# Substitutions in a minibinder against a bacterial GIY-YIG domain-containing protein

Target sequence: MGKKIKRRDNYFVYIVKCPNNFFYTGYTSNLAKRIKRHNSGHGAKYLRGKLPVKLVFAKQYRNYKNALIEERRVKKLTRREKKRMILAYKKKKIN

Starting binder: SEEEDMREVAAIVARELFGPRMSPEQVESFGTYVAYELLAERGELTREQRREERRLERELFRAFPDEMDSAVQHAIDFVDHYLEQKRAQ

Structure prediction before any mutation:
Amino acid sequence: MGKKIKRRDNYFVYIVKCPNNFFYTGYTSNLAKRIKRHNSGHGAKYLRGKLPVKLVFAKQYRNYKNALIEERRVKKLTRREKKRMILAYKKKKIN
Amino acid sequence: SEEEDMREVAAIVARELFGPRMSPEQVESFGTYVAYELLAERGELTREQRREERRLERELFRAFPDEMDSAVQHAIDFVDHYLEQKRAQ
């Protein structure tokens, strides 16, 4: 008997900034809980020794596969490209 | 058991994210690793399980160095969601 799993219908691709100015890109169905989990030390292995992190970009997707594709694309972007995304995000949140 | 549920649900995520790129053995390792990460967060991981967790971590992150962190965090979110739904029933 297989497990019945009701998927969430909202996913986020996000970027957090570490104290050493490194960026970490991920995706999640629960943005607030994910950031809290990172900052509690029970999150991503990459972030060990690089806490606390601050959310600097988020974009919502209705389909997890689209979020996954975008996350993989964003992970490969240069630091300059990521900074452009972050600036646009901050500008939108103000306006 | 809840641990078995964690492993099985995480294995579903591994198959979805990696497909044929991950062997059945790697899928099982991923499931166990995610379950152990969740147990560790609760303070419930034994010393023996912690040793196994470290071994699985090395193996998985070596095999998929660019993808594994995001995959594990996604699986954790998904298992949490599953367990929330199960408790609400």

All structures and outcomes described here were computed by predicting each complex and evaluating its interface, not measured.

## E41Q and D69G

The starting binder served as the first working design. Its E41 formed a salt bridge with target R37 and touched H42, while its D69 hydrogen-bonded to the backbone of target K45 and Y46.

Computed binding fell sharply, and the variant was dropped. The model could not place it reliably. Both substitutions removed carboxylates facing a basic surface, so either could have been responsible.

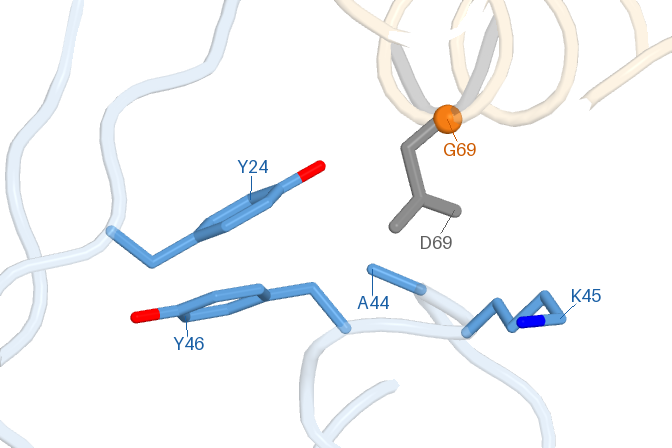
D69G overlaid on the working design's pose near target A44, K45 and Y46, with the old residue gray, the new one orange and target residues blue. Dashes in these pictures mark polar contacts in a single prediction; the text follows the consensus of the predictions, so the two can differ.

## L17E, Y33F, F78Q and D80F

Binder L17 contacted target L68 and R72, and Y33 grazed target R48. On helix 4, F78 lay against target I5 and R7, and D80 paired with target K33 and R37.

By the model, this variant was far less likely to bind, and it had no dependable pose. Making two nonpolar contacts polar while removing salt bridges probably cost both packing and charge attraction.

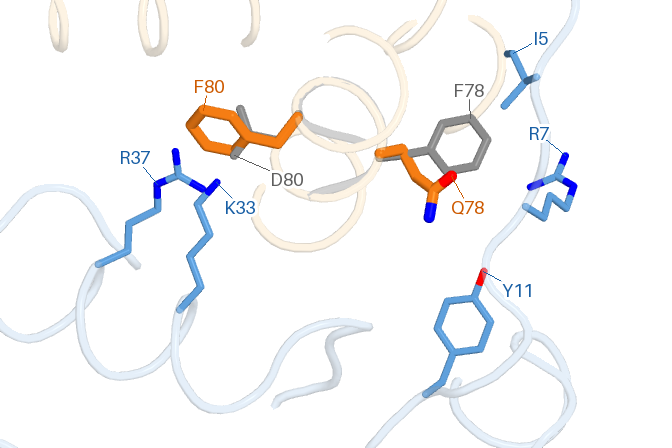
D80F and F78Q overlaid on the working design's pose near target I5, R7, K33 and R37.

## E16A, E57M, D77N and D80T

Each of these acidic residues had a basic partner on the target: E16 had R7, E57 had R48, D77 had R34, and D80 had K33 and R37.

Neutralizing them sent computed binding far down. No convincing complex emerged, suggesting that at least some of these charge pairs held the binder in place.

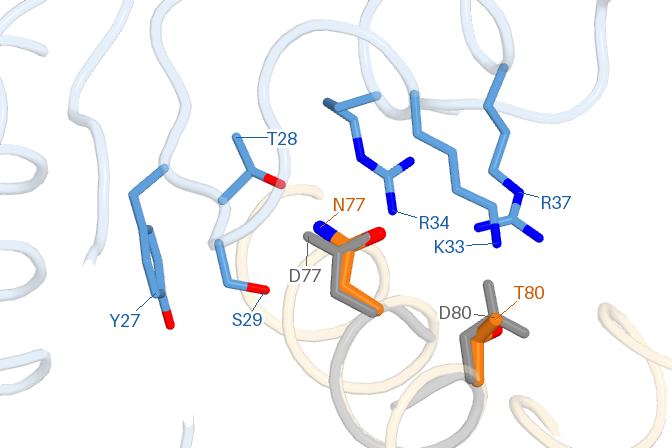
D77N and D80T overlaid on the working design's pose near target T28, K33, R34 and R37.

## L38T, E57L, F78Q and E84F

Binder L38 brushed target R37, and F78 rested on target I5 and R7. E57 and E84 formed salt bridges with target R48 and R8, respectively.

The result was a large drop in computed binding. The binder shifted, Q78 only skimmed the target, and the other new residues made no lasting contact. Lost salt bridges and looser packing may both have contributed.

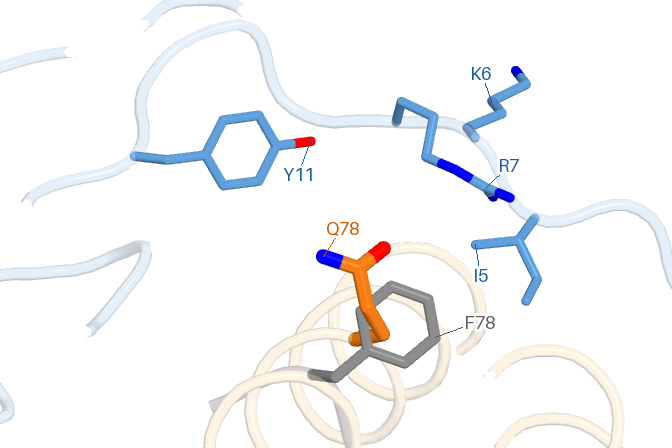
F78Q beside target I5, K6, R7 and Y11.

## D5F, S70N, H74Y and Y82I

Binder D5 paired with target K3, and S70 hydrogen-bonded to target E71 and K75. H74 lay on target Y27, and Y82 on target K3 and I5.

Computed binding hardly moved, so the working design stayed. N70 hydrogen-bonded to target Y24, T25 and E71, and the other new residues retained some packing. The added bonds may have offset salt bridges lost at target K3 and R8.

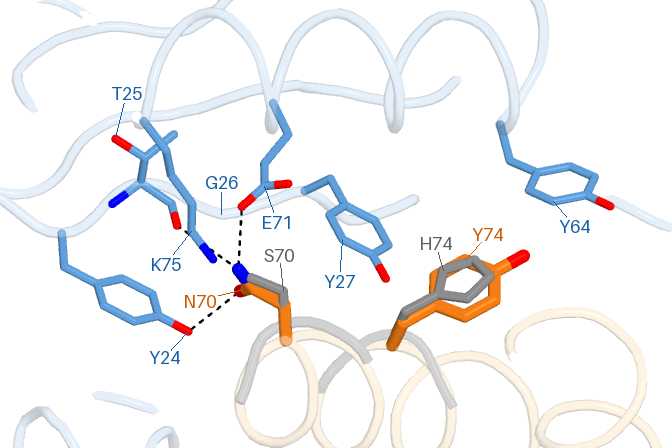
S70N and H74Y beside target Y24, T25, Y27 and E71.

## E8K, L17I, E67I and S70D

Binder E8 paired with target K3, L17 touched target L68 and R72, and S70 bonded to target E71 and K75. Loop residue E67 had no regular partner.

The model found this variant about as likely to bind, and it was not kept. K8, I17 and I67 made no stable contacts. D70 formed a salt bridge with target K75 but sat near E71, so attraction and repulsion perhaps cancelled.

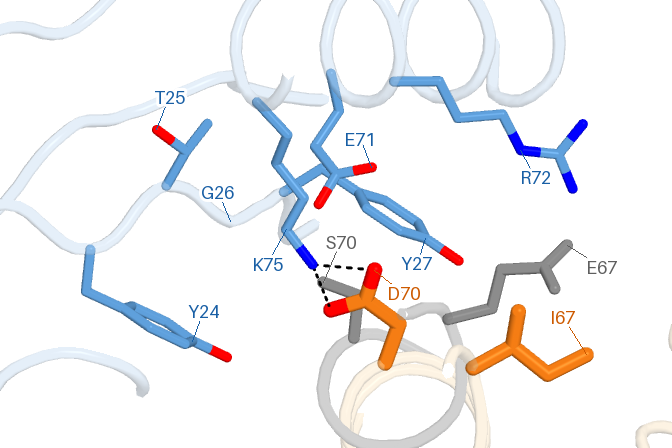
S70D and E67I near target E71, R72 and K75.

## Q73M and F78I

On helix 4, Q73 hydrogen-bonded to target R34 and packed against R34, G43 and A44. Binder F78 covered target I5 and R7.

Computed binding went up, and this variant became the working design. M73 gave up the side-chain hydrogen bond but extended its packing to target R37 and H38. I78 still touched target I5, and binder I12 gained contact with target K3 and I5. Flexible, nonpolar methionine may suit the aliphatic stems of the arginines, though neither substitution was tested alone.

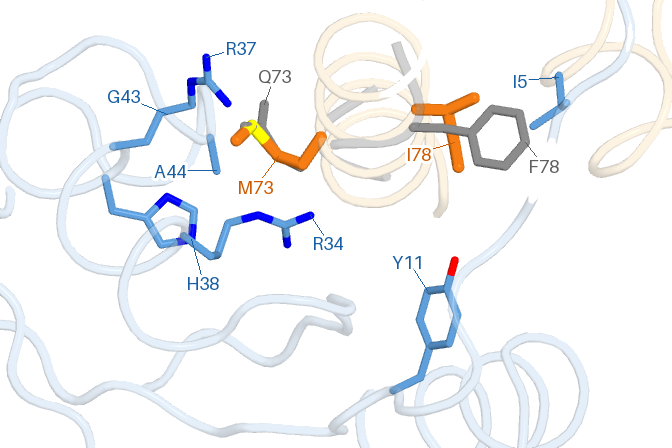
Q73M and F78I among target I5, R34, R37, H38, G43 and A44.

## E37K, D66A, D69L and I78G

Binder E37 and D66 lightly touched target R48 and K75, respectively. D69 held the backbone of target K45 and Y46, and I78 met target I5.

The variant was much less likely to bind by the model, which found no trustworthy placement. Leucine's side chain cannot accept hydrogen bonds, and glycine removes packing and can destabilize a helix, so there were several plausible causes.

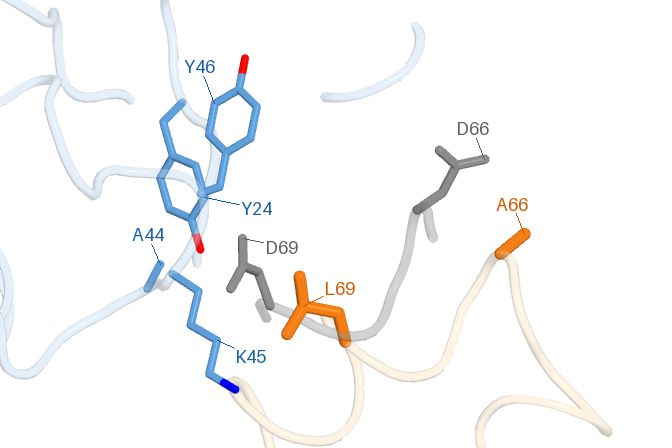
D69L and D66A overlaid on the working design's pose near target A44, K45 and Y46.

## R21H, Y33H, E41F and Y82A

Binder R21 sat near the like-charged target R72, and Y33 grazed target R48. E41 paired with target R37, and Y82 leaned on target K3.

Computed binding went down. F41 packed against target R37 and H42 without a salt bridge, while the other new residues had no steady partners. Losing that bridge and loosening the hold on target K3 may have outweighed any relief from repulsion.

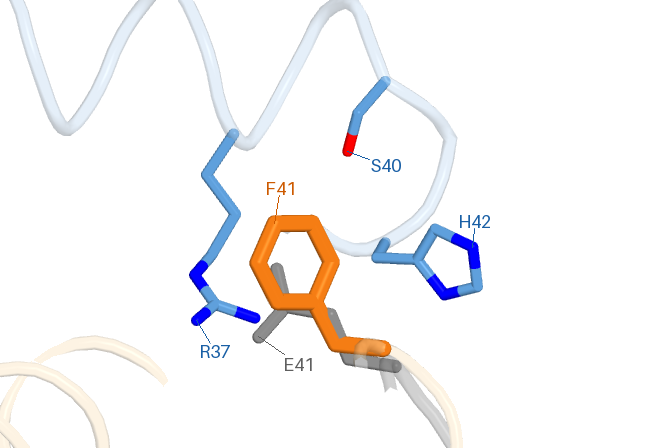
E41F beside target R37, S40 and H42.

## V9Y, M73Y, H74V and D80H

Binder V9 touched target K3 and I5, M73 nestled between target R34 and A44, and H74 met target Y11 and Y27. D80 bridged target K33 and R37.

A steep fall in computed binding followed, leaving no reliable pose to inspect. The bulky tyrosines may have crowded the interface, compounding the loss of H74's ring and D80's charge.

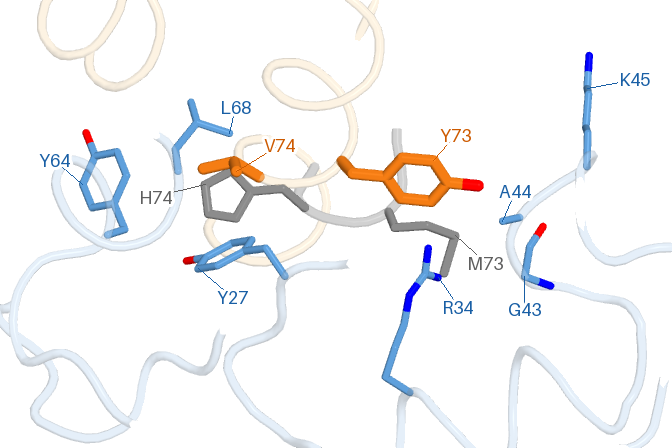
M73Y and H74V overlaid on the working design's pose near target Y27, R34, G43 and A44.

## L45I and H81Y

Binder L45, in a loop, had no consistent contact, while H81 hydrogen-bonded to target R8.

Computed binding stayed about level, and the pair was not adopted. I45 remained unengaged, and Y81 lay against target K6 and R8, apparently trading a hydrogen bond for packing of similar worth.

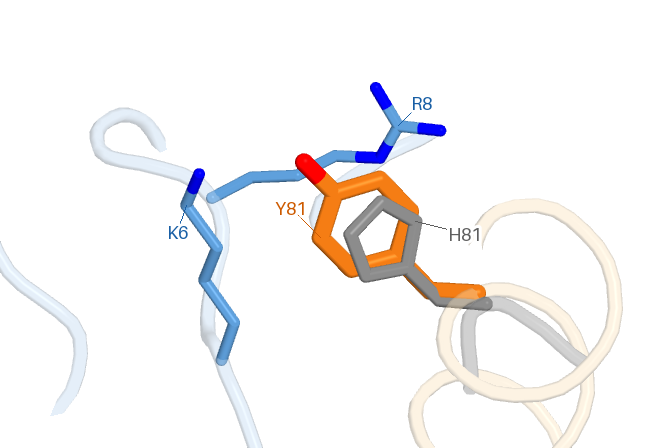
H81Y beside target K6 and R8.

## L17F and E41K

Binder L17 now only skimmed target Y27, Y64, L68 and R72. E41 still paired with target R37 and touched H42.

By the model, binding was about equally likely, and the working design stood. F17 remained peripheral, and K41 packed against target R37 and H42. Tolerance of a charge reversal suggested that this salt bridge was dispensable, at least with a long, flexible replacement.

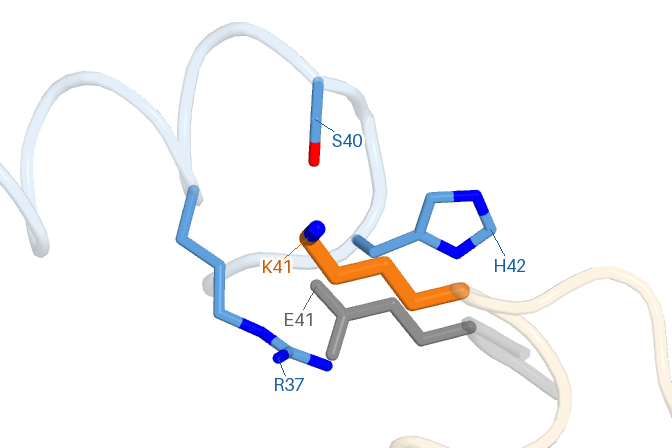
E41K beside target R37, S40 and H42.

## V9D, F61Y, S70M and Y82H

Binder V9 contacted target K3 and I5, F61 rested on target K45, S70 hydrogen-bonded to target E71, and Y82 touched target K3.

This combination lowered computed binding. D9 paired with target K3, Y61 stayed on target K45, M70 reached target Y27, and H82 met target I5 and K6. These contacts possibly failed to repay the loss of valine's packing and serine's hydrogen bond.

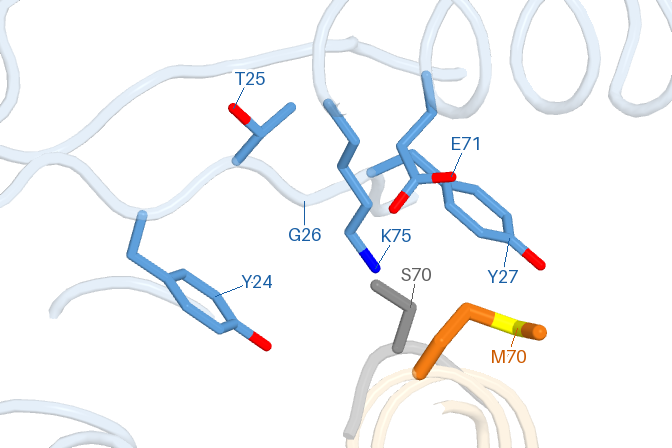
S70M near target Y27, E71 and K75.

## E41T and F61S

Binder E41 engaged target R37 and H42, while the ring of F61, on helix 3, lay against target K45.

The model rated the variant less likely to bind. T41 hydrogen-bonded to target R37 and still touched H42, but S61 lost contact. Since position 41 had tolerated lysine, the missing ring was the likelier cause, although threonine's shorter reach could also have mattered.

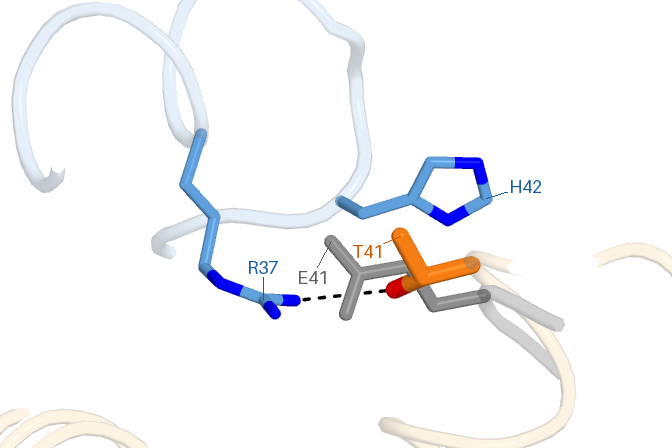
E41T beside target R37 and H42.

## D5S and E8R

On helix 1, D5 and E8 both formed salt bridges with target K3.

Little changed in computed binding, and the variant was set aside. Neither new residue held the target, and binder V9 and I12 also let go of target K3. That lysine, near the end of the chain, probably contributed little.

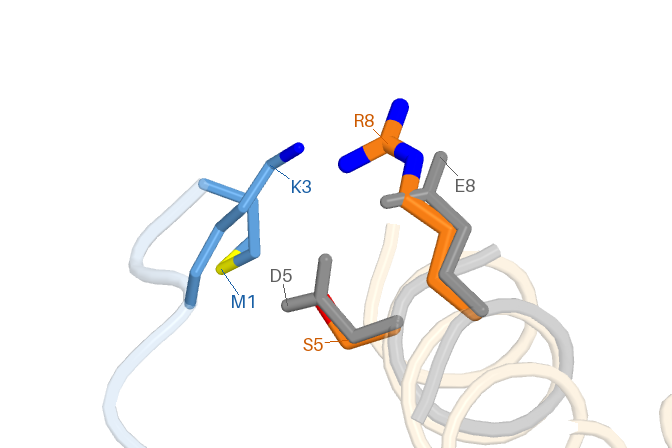
E8R and D5S near target M1 and K3.

## E37R, E67R, I78V and H81Y

Binder E37 and E67 only brushed target R48 and R72, respectively. I78 touched target I5, and H81 bonded to target R8.

Computed binding rose, and all four substitutions entered the working design. Binder R37 hydrogen-bonded to the backbone of target H42 and G43, and R67 paired with target E71, although each lay near a target arginine. V78 stayed on target I5, Y81 spread across target K6, R7 and R8, and E84 regained its bridge to target R8. Because H81Y had made little difference earlier, the gain probably involved the other substitutions.

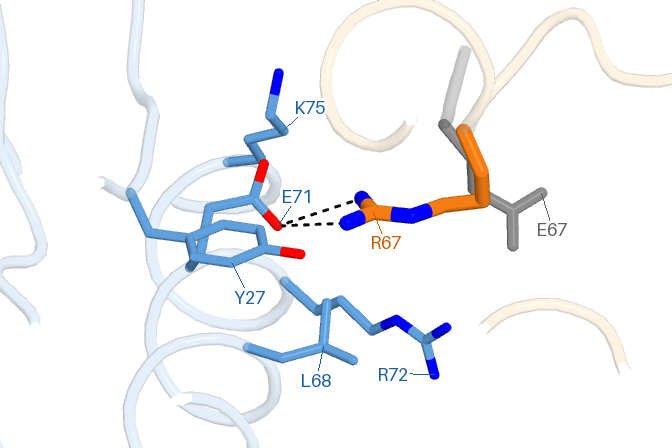
E67R near target L68, E71, R72 and K75.

## R42A, R54K, R67E and Q85L

Binder R42 and R54 had no steady partners. R67 contacted target E71 and R72, and Q85 lay against target K6.

Computed binding was essentially unchanged, so the working design was retained. A42, K54 and E67 made no lasting contacts, L85 stayed on target K6, and S70 gained a hydrogen bond to target K75. The reversal at position 67 suggested that its arginine was not essential to the preceding gain.

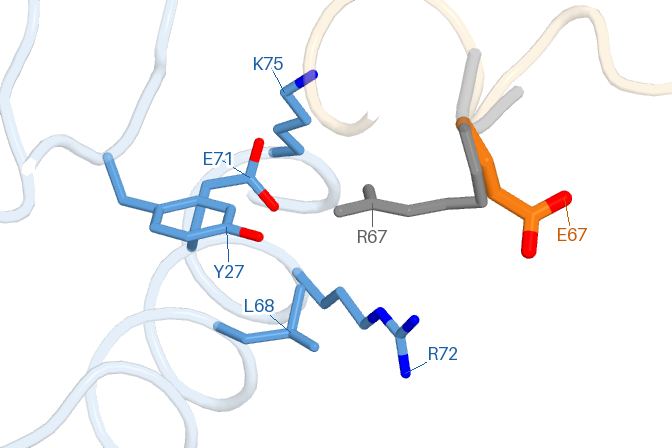
R67E near target L68, E71, R72 and K75.

## D5N, V13L, D69A and D80N

Binder D5 paired with target K3, and V13 grazed target R7. D69 gripped the backbone of target K45 and Y46, and D80 bridged target K33 and R37.

Binding became far less likely by the model, with no credible pose. As D5 had proved replaceable, suspicion fell mainly on D69A and D80N, though crowding by L13 could not be excluded.

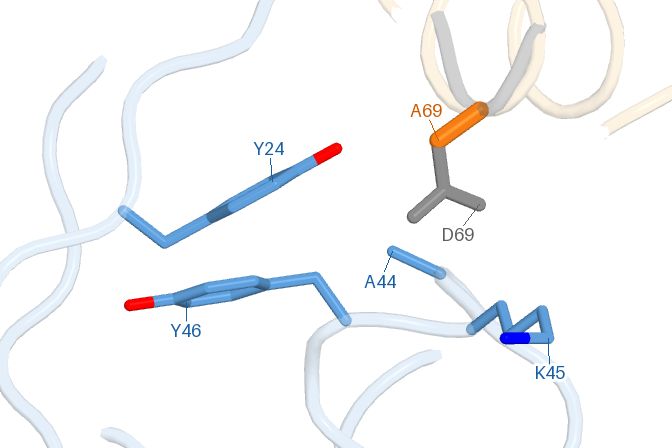
D69A overlaid on the working design's pose near target A44, K45 and Y46.

## E57Q, S70P, D77N and Y81D

Binder E57 paired with target R48, and S70 bonded to target E71. D77 linked target T28, S29 and R34, and Y81 covered target K6 through R8.

Computed binding dropped steeply. Q57 and N77 hydrogen-bonded to target R48 and T28, respectively, but lost their salt bridges. D81 took over target R8 from binder E84, and P70 touched target Y27. Weaker charge pairing, lost ring packing and proline in helix 4 may all have contributed.

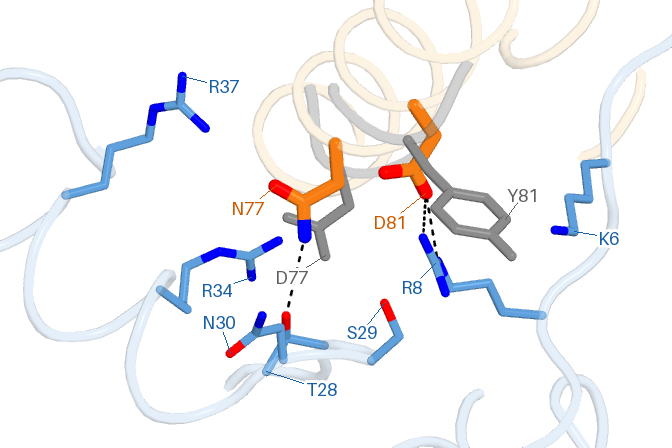
D77N and Y81D near target K6, R8, T28, S29 and R34.

## The final design: E37R, E67R, Q73M, F78V and H81Y

The best design overall carried these five substitutions. By the model, it was far more likely to bind than the starting binder, and its interface was predicted with confidence.

Final binder: SEEEDMREVAAIVARELFGPRMSPEQVESFGTYVAYRLLAERGELTREQRREERRLERELFRAFPDRMDSAVMHAIDVVDYYLEQKRAQ

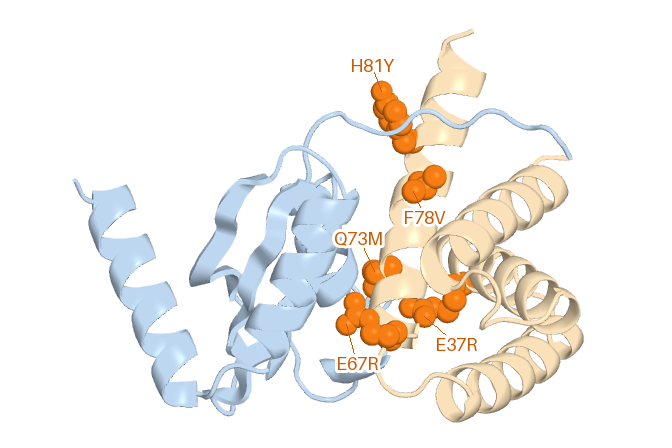
The final complex, with the target pale blue, the binder pale orange and side chains that differ from the start as orange spheres.

## What the predictions favored

The predictions favored an acidic helix 4 against this basic target: D69 for the backbone of target K45 and Y46, D77 for target T28, S29 and R34, and D80 for target K33 and R37. On helix 3, E57 added a bridge to target R48. Every variant that replaced one of these acids fared far worse, although none was changed alone.

Around them, the favored design packed M73 against target R34 and R37, H74 among target tyrosines, V78 on target I5, Y81 along target K6 through R8, and F61 on target K45. An arginine at binder position 37 reached the backbone of target H42 and G43. Their individual contributions remained unresolved, while charge at binder positions 5, 8, 41 and 67 appeared negotiable.

The predictions argued against neutralizing the central acids, removing the ring at position 61, or placing glutamine, glycine or proline where helix 4 had relied on other side chains: a nonpolar one at 78 and a small polar one at 70.